Mutating a minibinder against an HpcH/HpaI aldolase/citrate lyase domain-containing protein

The target is an HpcH/HpaI aldolase/citrate lyase domain-containing protein from Alphaproteobacteria, or possibly one domain of it.

Target sequence: MPEHGEIICHSRQHFEAAFATIRQLKPAIAPIIRTAPDAAAYAGALYLRAAASHSQKSPAEMELVVLDCGDDPSLVLGALRVGWSAFAFTGSPIVHDKVSELIARWGAHLVQINQGPVLDLHATADPIRRCQTWLSGLDQGITSGQRYAAQQG

Starting binder: MDDDDDDDDDDLSDEQIAALAKEFNEWENKLWKALFKIYLRDPDSPEERRFFERVMKRPPITYFDPKEIKQRAEDTKGLLEELERLYER

Co-folded model of the target and the binder:
């Protein structure tokens, strides 16, 4: 079943805003909190892990954050070893299956992303307010037709 | 003055943190690229299998500690050298 939305976080402030908003609004279906495309390659799994983990209230919340590894399975393996357990991966079907099989041995999994509206918090002056407005509209179904929610952030 | 002895040096400047993270990522990426190639083709030998499993059993790093990050990068260099010897004989 499709996720209702996705929030792209680039910094500790963004992760905090996303977590805080989800806790406050308690949407019927929580959005996926995720990193930017291919973020494992350029920002690094360890740095992003630290950013996300500072804003969580429990390990369960961190397990829900999705790291985008693009089409590079080696980034998935490396990120698994620095505490990530949910990954976006767009490699070929054969590589996808091998990666999925391998990481399942350590309790991790691949997540299908880009299945619904995306809010990208890049360059957002007030991430908390932006998340609140976006998620409230998404939950009501009124603003779900905006294809480029990430561009509006 | 030195009232900031909460050790900004232990927390490092943004530049120092970025440099450490970059070095760590570069070595880790090399290691994991090599390991995944082994996994894709299934290890051909007991040595490859043991190497793969040993690396996968290393404790994960779950927080940013500059000393641990530096040590892990050096350890990864050693693992890459070990892997090269495995194939060169």

All the structures and binding outcomes here come from computation, and none has been measured.

Let's begin with K33L+K57R+P60K. It is predicted to hurt binding, so the starting design remains the incumbent, the best design so far. Binder L33 lies against target S74 as the lysine did, and position 57 still only grazes target R81. Binder P60 rested on R81, whereas K60 merely brushes it and target L80. Trading that packing for a positive charge beside an arginine is a plausible cost, though the mutations cannot be separated.

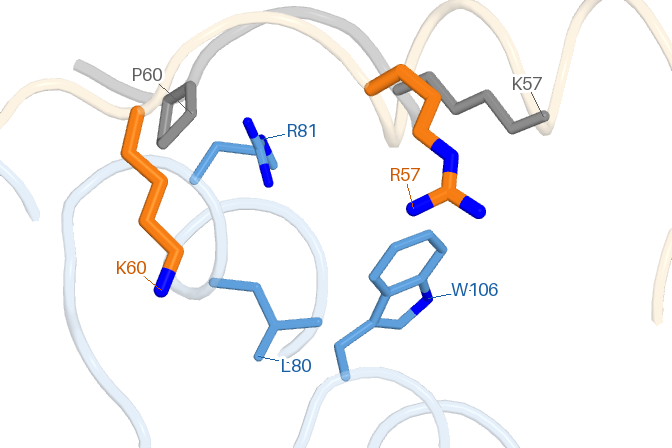
P60K and K57R near target L80, R81 and W106, with old side chains gray, new ones orange and target residues blue. Each close-up shows one of several predicted models, with close polar atoms joined by dashes; only those that persist from model to model count as bonds in the text.

With F24M, the binder is predicted to hold the target less firmly, and the mutation is dropped. The phenylalanine, on binder helix 2, spans target L46 and V82, while methionine keeps only L46. Binder P60 now reaches V82, but binder R58 crowds the like-charged target R81. A broad ring probably covers this hydrophobic patch better than a flexible chain.

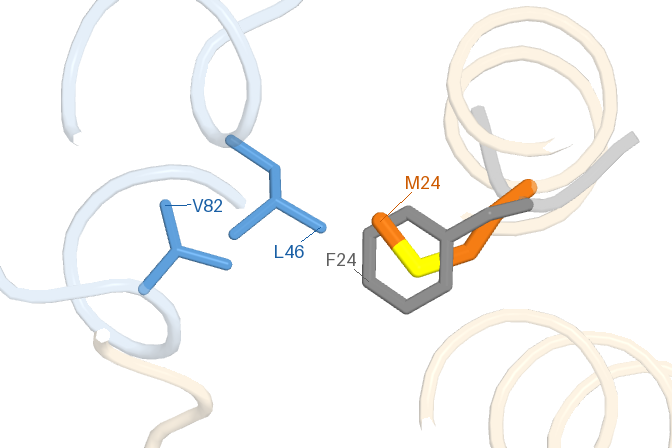
F24M beside target L46 and V82.

Once I17L+N29V+P60D is in place, the modelled binding is looser, so the incumbent stays. Binder L17 keeps the contact with target Y47, V29 settles against target L75, which the asparagine hardly reached, and D60 forms a salt bridge with target R81. These sound attractive and do not explain the loss, although this is another setback in which P60 is replaced.

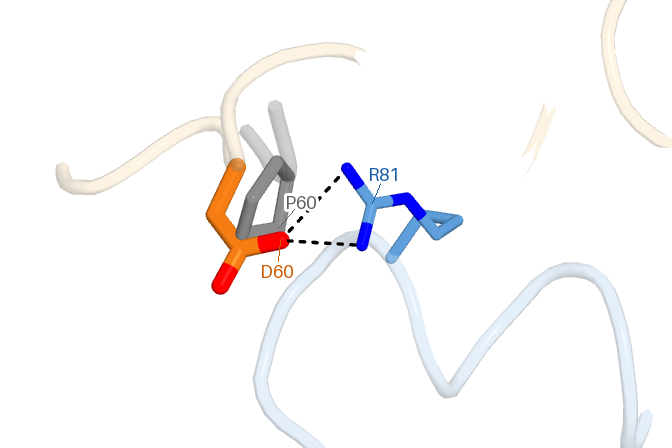
P60D beside target R81.

The prediction for N29D+Y39R+L40I places it far below the incumbent, and it is discarded. There is no reliable pose from which to read new contacts. Binder Y39 had lain against target K98 and L102, and L40 against K98. An arginine next to that lysine could be repelled, but this is only a guess.

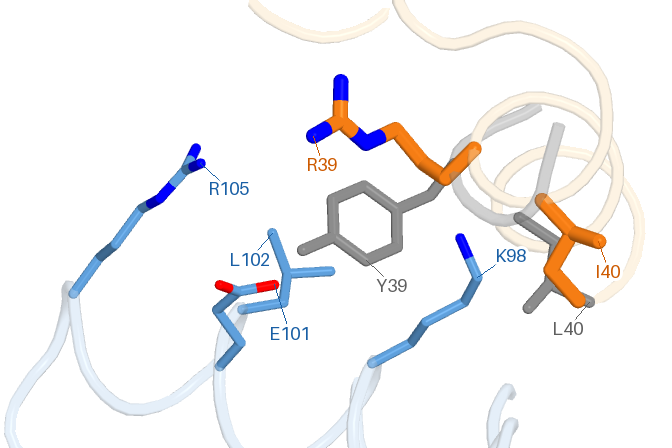
Y39R and L40I with target K98, E101, L102 and R105.

Predicted engagement of the target by F24Y+W32M+I61H is about unchanged, and the incumbent is retained. Binder Y24 still covers target L46 and V82, and M32 meets target S74, L77, G78 and R81 just as tryptophan did. The hydrogen bond from binder position 61 to target R81 survives, understandably, since it joins backbone to backbone. Nearby, binder P59 gains a backbone hydrogen bond to R81, while binder R58 comes close to its like charge.

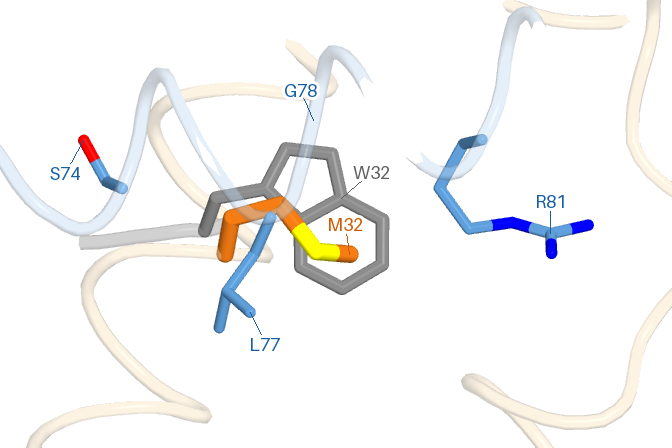
W32M against target S74, L77, G78 and R81.

Now take Y39F+D42A+M56G. It is predicted to hurt binding badly and is not kept. No trustworthy pose emerges, so we can only consider what is removed: the hydroxyl of binder Y39, the salt bridge from binder D42 to target K98, and the M56 side chain that lay on target W106. Glycine could also loosen binder helix 3. Any of these might contribute.

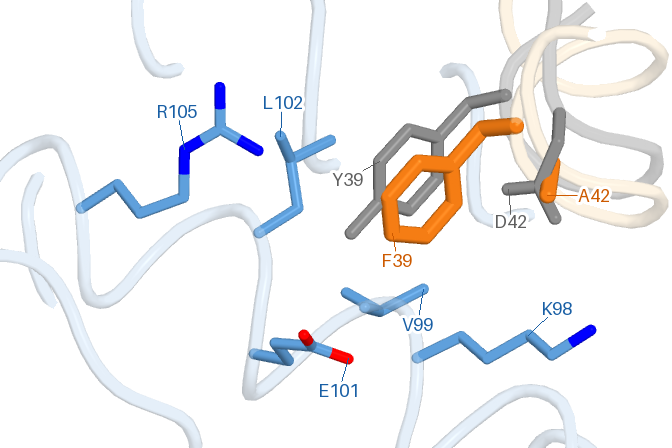
Y39F and D42A with target K98, V99, E101, L102 and R105.

With F36W, the binder is predicted to grip more firmly, and this becomes the incumbent. Both rings sit among target P73, L77, V95, K98 and V99, a largely hydrophobic site between target helices. Since the partners are the same, the likely explanation is that the larger indole fills the space more completely.

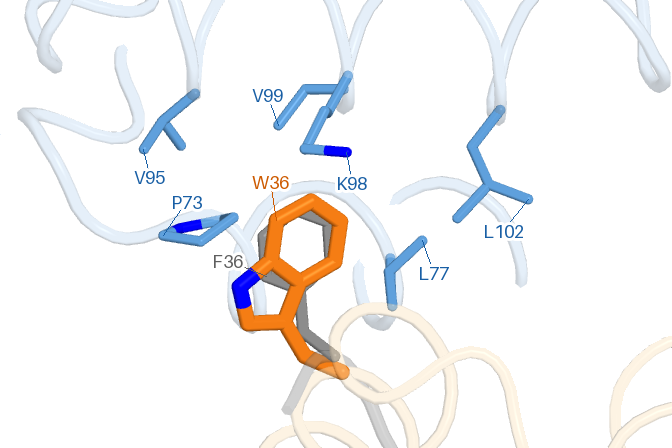
F36W among target P73, L77, V95, K98, V99 and L102.

Once Y39D is introduced, the binder is expected to bind more loosely, so the tyrosine stays. Aspartate gains a salt bridge and a backbone hydrogen bond with target K98, but gives up the tyrosine's packing against K98 and L102. An exposed charge pair has to compete with water, and here it apparently cannot repay the lost nonpolar contact.

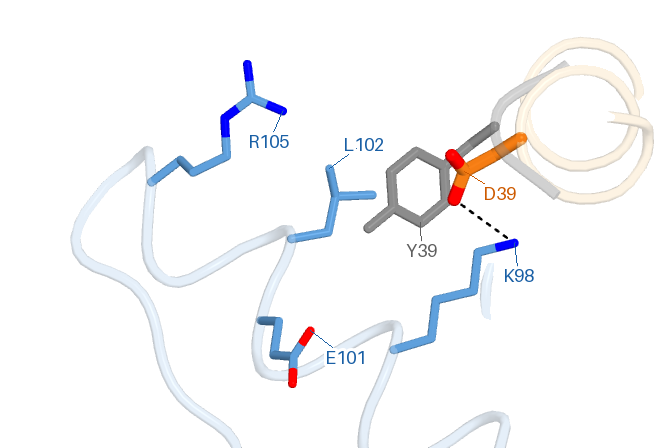
Y39D near target K98, E101, L102 and R105.

M56R+R58Y+T62V comes out far below the incumbent in the prediction and is set aside. Binder R56 still lies on target W106, Y58 packs against target R81 in place of the former backbone hydrogen bond, and V62 loses a faint touch on target R49. Elsewhere, binder E28 pairs with R81 and binder W32 reaches W106, to no avail. The lost hydrogen bond and a new positive charge near R81 are suspects, but the contacts hardly account for so large a drop.

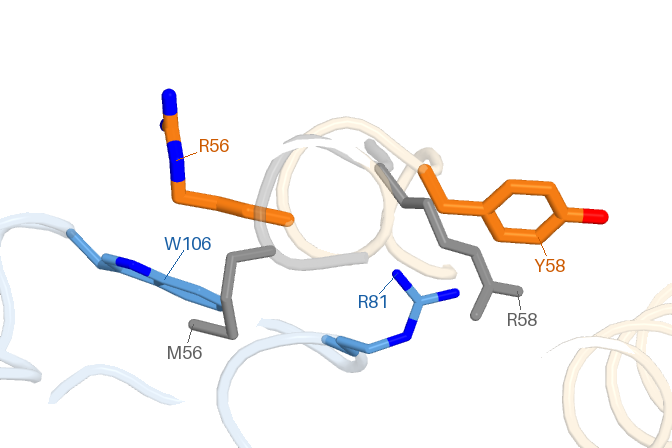
M56R and R58Y beside target R81 and W106.

Modelled engagement by M1Q+A21G+Y39L stays about the same, and the incumbent stands. Binder position 1 makes no lasting contact either way, and G21 nearly loses the alanine's contact with target L46. L39 keeps target L102, though neither it nor binder L40 now packs on target K98. Meanwhile binder D42 pairs with K98, and binder D14 and I17 pick up target Y47 and A50 respectively. Even with that possible compensation, the result suggests that covering L102 is an important job of position 39.

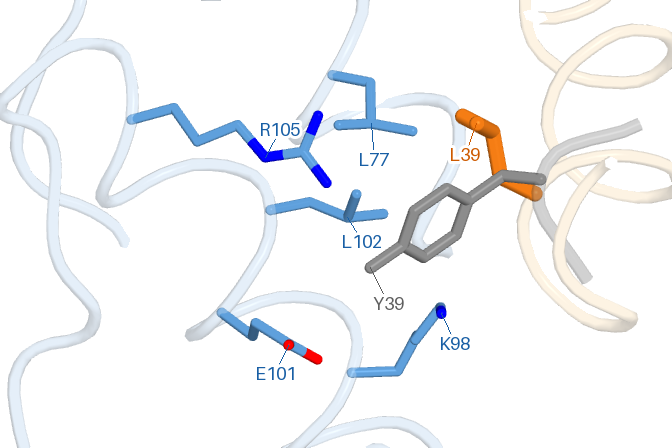
Y39L near target L77, K98, E101, L102 and R105.

Next consider L40Y. It is predicted to help binding and is carried forward. Leucine and tyrosine both lie against target K98, so there is no new partner. The ring may offer a broader surface to the lysine's aliphatic stem, or interact favorably with its charge.

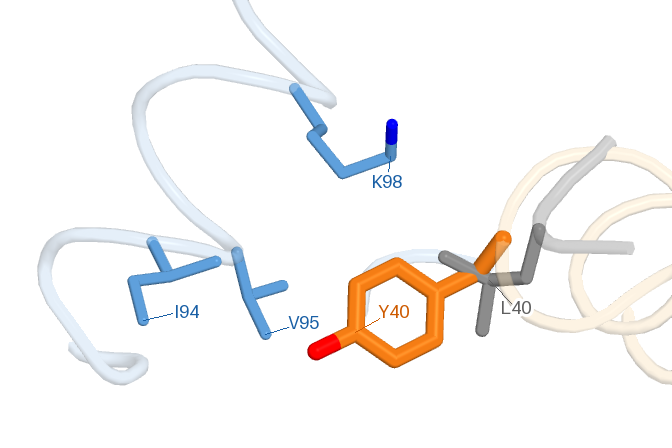
L40Y beside target I94, V95 and K98.

With Y39S, the predicted hold is weaker, and the incumbent is unchanged. Serine makes a backbone hydrogen bond with target K98 but no longer packs on K98 or L102. As with aspartate, a short polar side chain seems a poor exchange for one that covers the target's leucine.

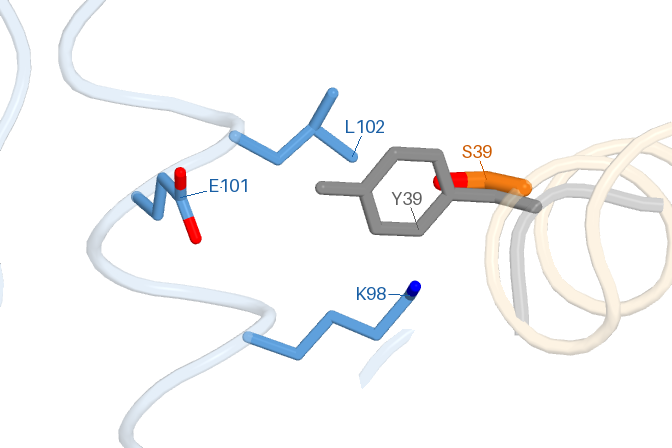
Y39S near target K98, E101 and L102.

Once K33S+Y39N+Y40K is made, the computed binding is much looser, and the variant is dropped. Binder K33 had a salt bridge with target D72 and lay on S74, whereas serine only skims S74. N39 hydrogen-bonds to target K98 but leaves L102, and K40 has no stable contact, perhaps because K98 repels it. These losses along helix 2 probably add up.

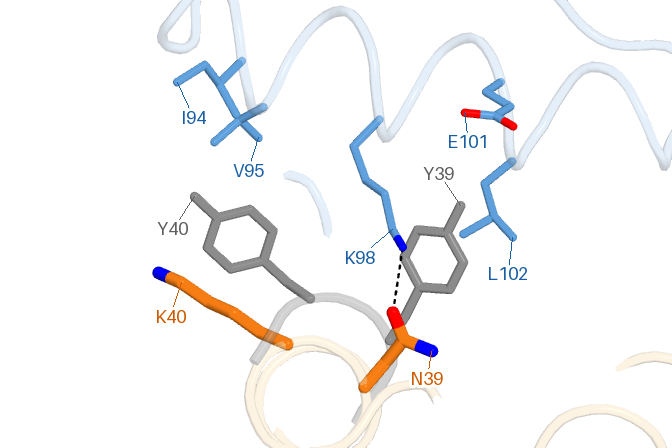
Y39N and Y40K near target I94, V95, K98, E101 and L102.

The prediction puts D10S about level with the incumbent, so it is not taken up. Binder D10, in the acidic N-terminal tail, formed a salt bridge with target R12, and serine makes no lasting contact. A peripheral charge pair on a presumably mobile tail seems to be worth little.

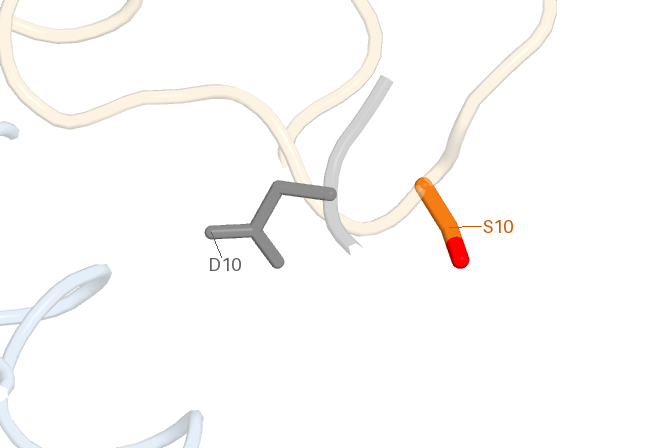
D10S, with the old binder laid onto the new pose and no target residue close enough to draw.

Engagement by A18R+N25D+W32M is predicted to strengthen, making it the new incumbent. Binder A18 scarcely reached target Y47, but arginine both lies against it and hydrogen-bonds to it, and binder D14 now does the same. D25 turns a glancing contact with target G44 into packing. M32 retains the tryptophan's partners, target S74, L77, G78 and R81, and binder M56 gains packing on R81. Since W32M also appeared in a neutral trial, the contacts around Y47 are a tempting explanation, but no mutation is isolated.

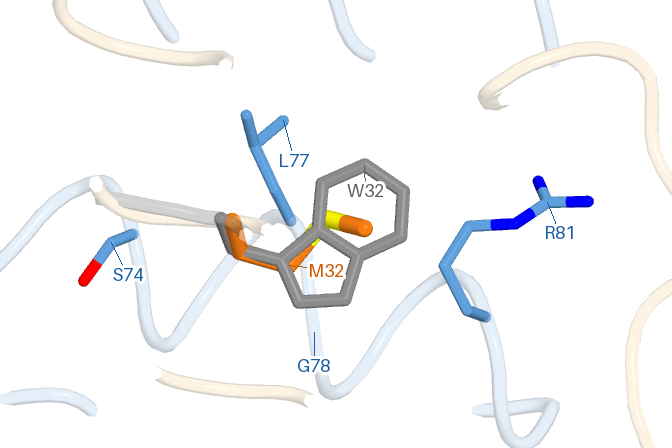
W32M with target S74, L77, G78 and R81.

Let's turn to I17L+Y40D+T76N. It is predicted to help binding and replaces the incumbent. Binder L17 lies on target Y47 as isoleucine did, and position 76, in helix 4, has no stable target contact before or after. D40 exchanges the ring's packing on target K98 for a salt bridge and a backbone hydrogen bond. Binder E28, W36 and M56 also gain contacts with target G78, S74 and L77 respectively. The credit cannot be assigned, but aspartate may suit position 40 better than 39 because it can pair with K98 while Y39 still covers L102.

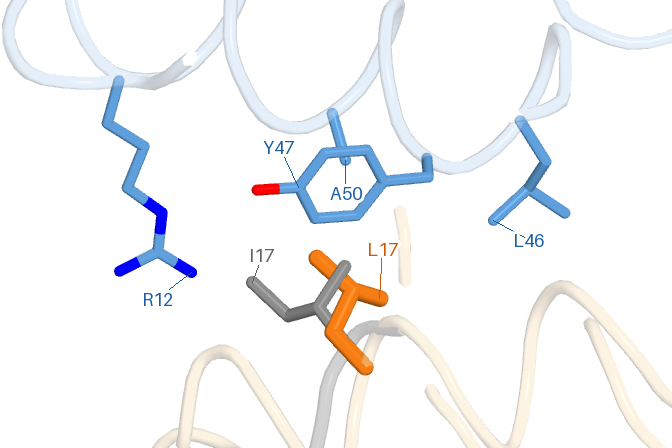
I17L near target R12, L46, Y47 and A50.

With P59D, the predicted hold is about as firm as before, and the proline is kept. Either residue in this binder loop only brushes target R81. No salt bridge forms, so being near the arginine does not appear to be enough.

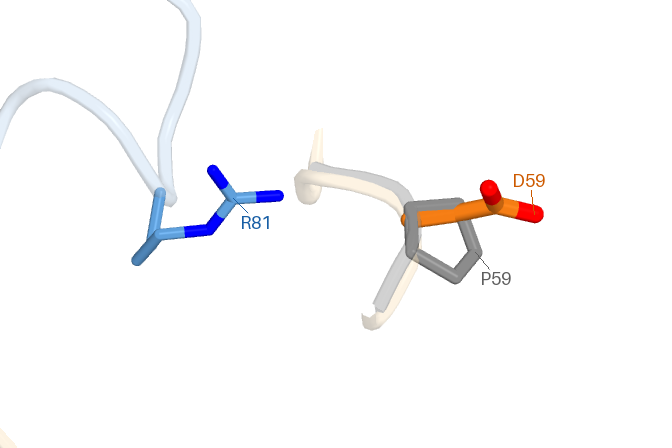
P59D beside target R81.

Once D14E+F24Y+K33R is in place, the modelled binding is much as before, and the incumbent stays. Binder E14 keeps its hydrogen bond and packing with target Y47 and adds a salt bridge to target R12. Y24 again covers target L46 and V82. R33 trades the salt bridge with target D72 for packing on S74, and binder M56 loses target L77. The gains and losses may cancel, or each may be small.

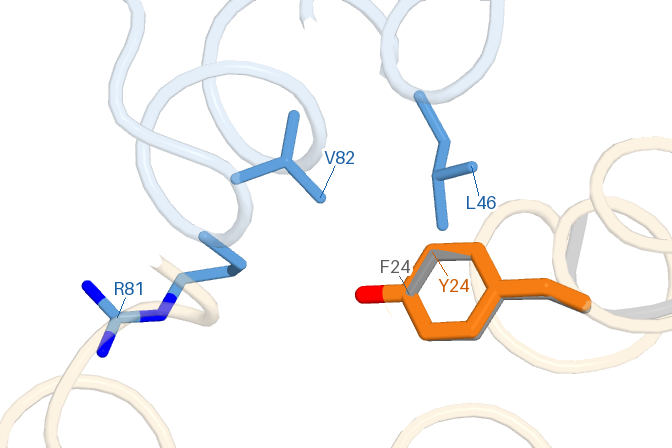
F24Y beside target L46, R81 and V82.

The best design overall is therefore the one produced by I17L+Y40D+T76N. Relative to the start it carries I17L+A18R+N25D+W32M+F36W+L40D+T76N, and it is predicted to bind far better, with a confidently modelled interface.

Final binder: MDDDDDDDDDDLSDEQLRALAKEFDEWENKLMKALWKIYDRDPDSPEERRFFERVMKRPPITYFDPKEIKQRAEDNKGLLEELERLYER

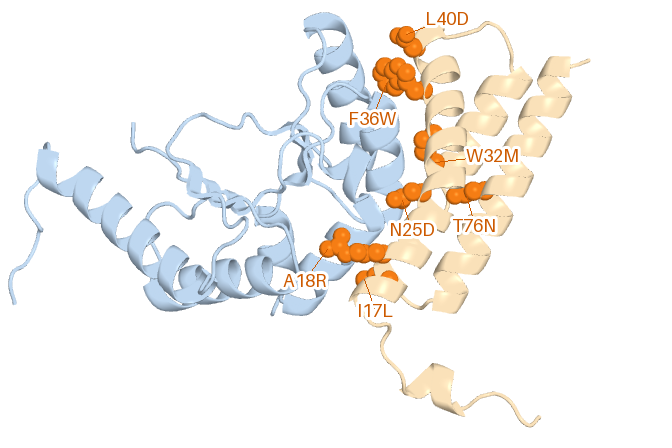
The final complex, with the target pale blue, the binder pale orange and side chains that differ from the start as orange spheres.

For this target, the predictions favor well-filled hydrophobic contacts along binder helix 2. Position 36 prefers tryptophan to phenylalanine in the site formed by target P73, L77, V95, K98 and V99. Position 24 wants an aromatic ring spanning target L46 and V82. Position 39 needs enough nonpolar bulk to cover target L102, with tyrosine the safest choice and leucine tolerated in one combination. Methionine is sufficient at position 32, against target S74, L77, G78 and R81.

Around that core, the favored designs meet target K98 with tyrosine or aspartate at binder position 40, and surround target Y47 with binder D14, L17 and R18, although D40 and R18 arrived only alongside other mutations. They retain binder F52, E53 and M56 against target L102, R105 and W106 respectively, and the loop in which R58 and I61 make backbone hydrogen bonds with target R81 while P60 rests on it.

The predictions argue against short polar residues at position 39 and methionine at 24. More tentatively, since the evidence comes from combined mutations, they discourage replacing M56 or P60 and adding positive charge beside target K98 or R81. A salt bridge by itself is no promise of improvement, especially when it costs hydrophobic packing on target L102.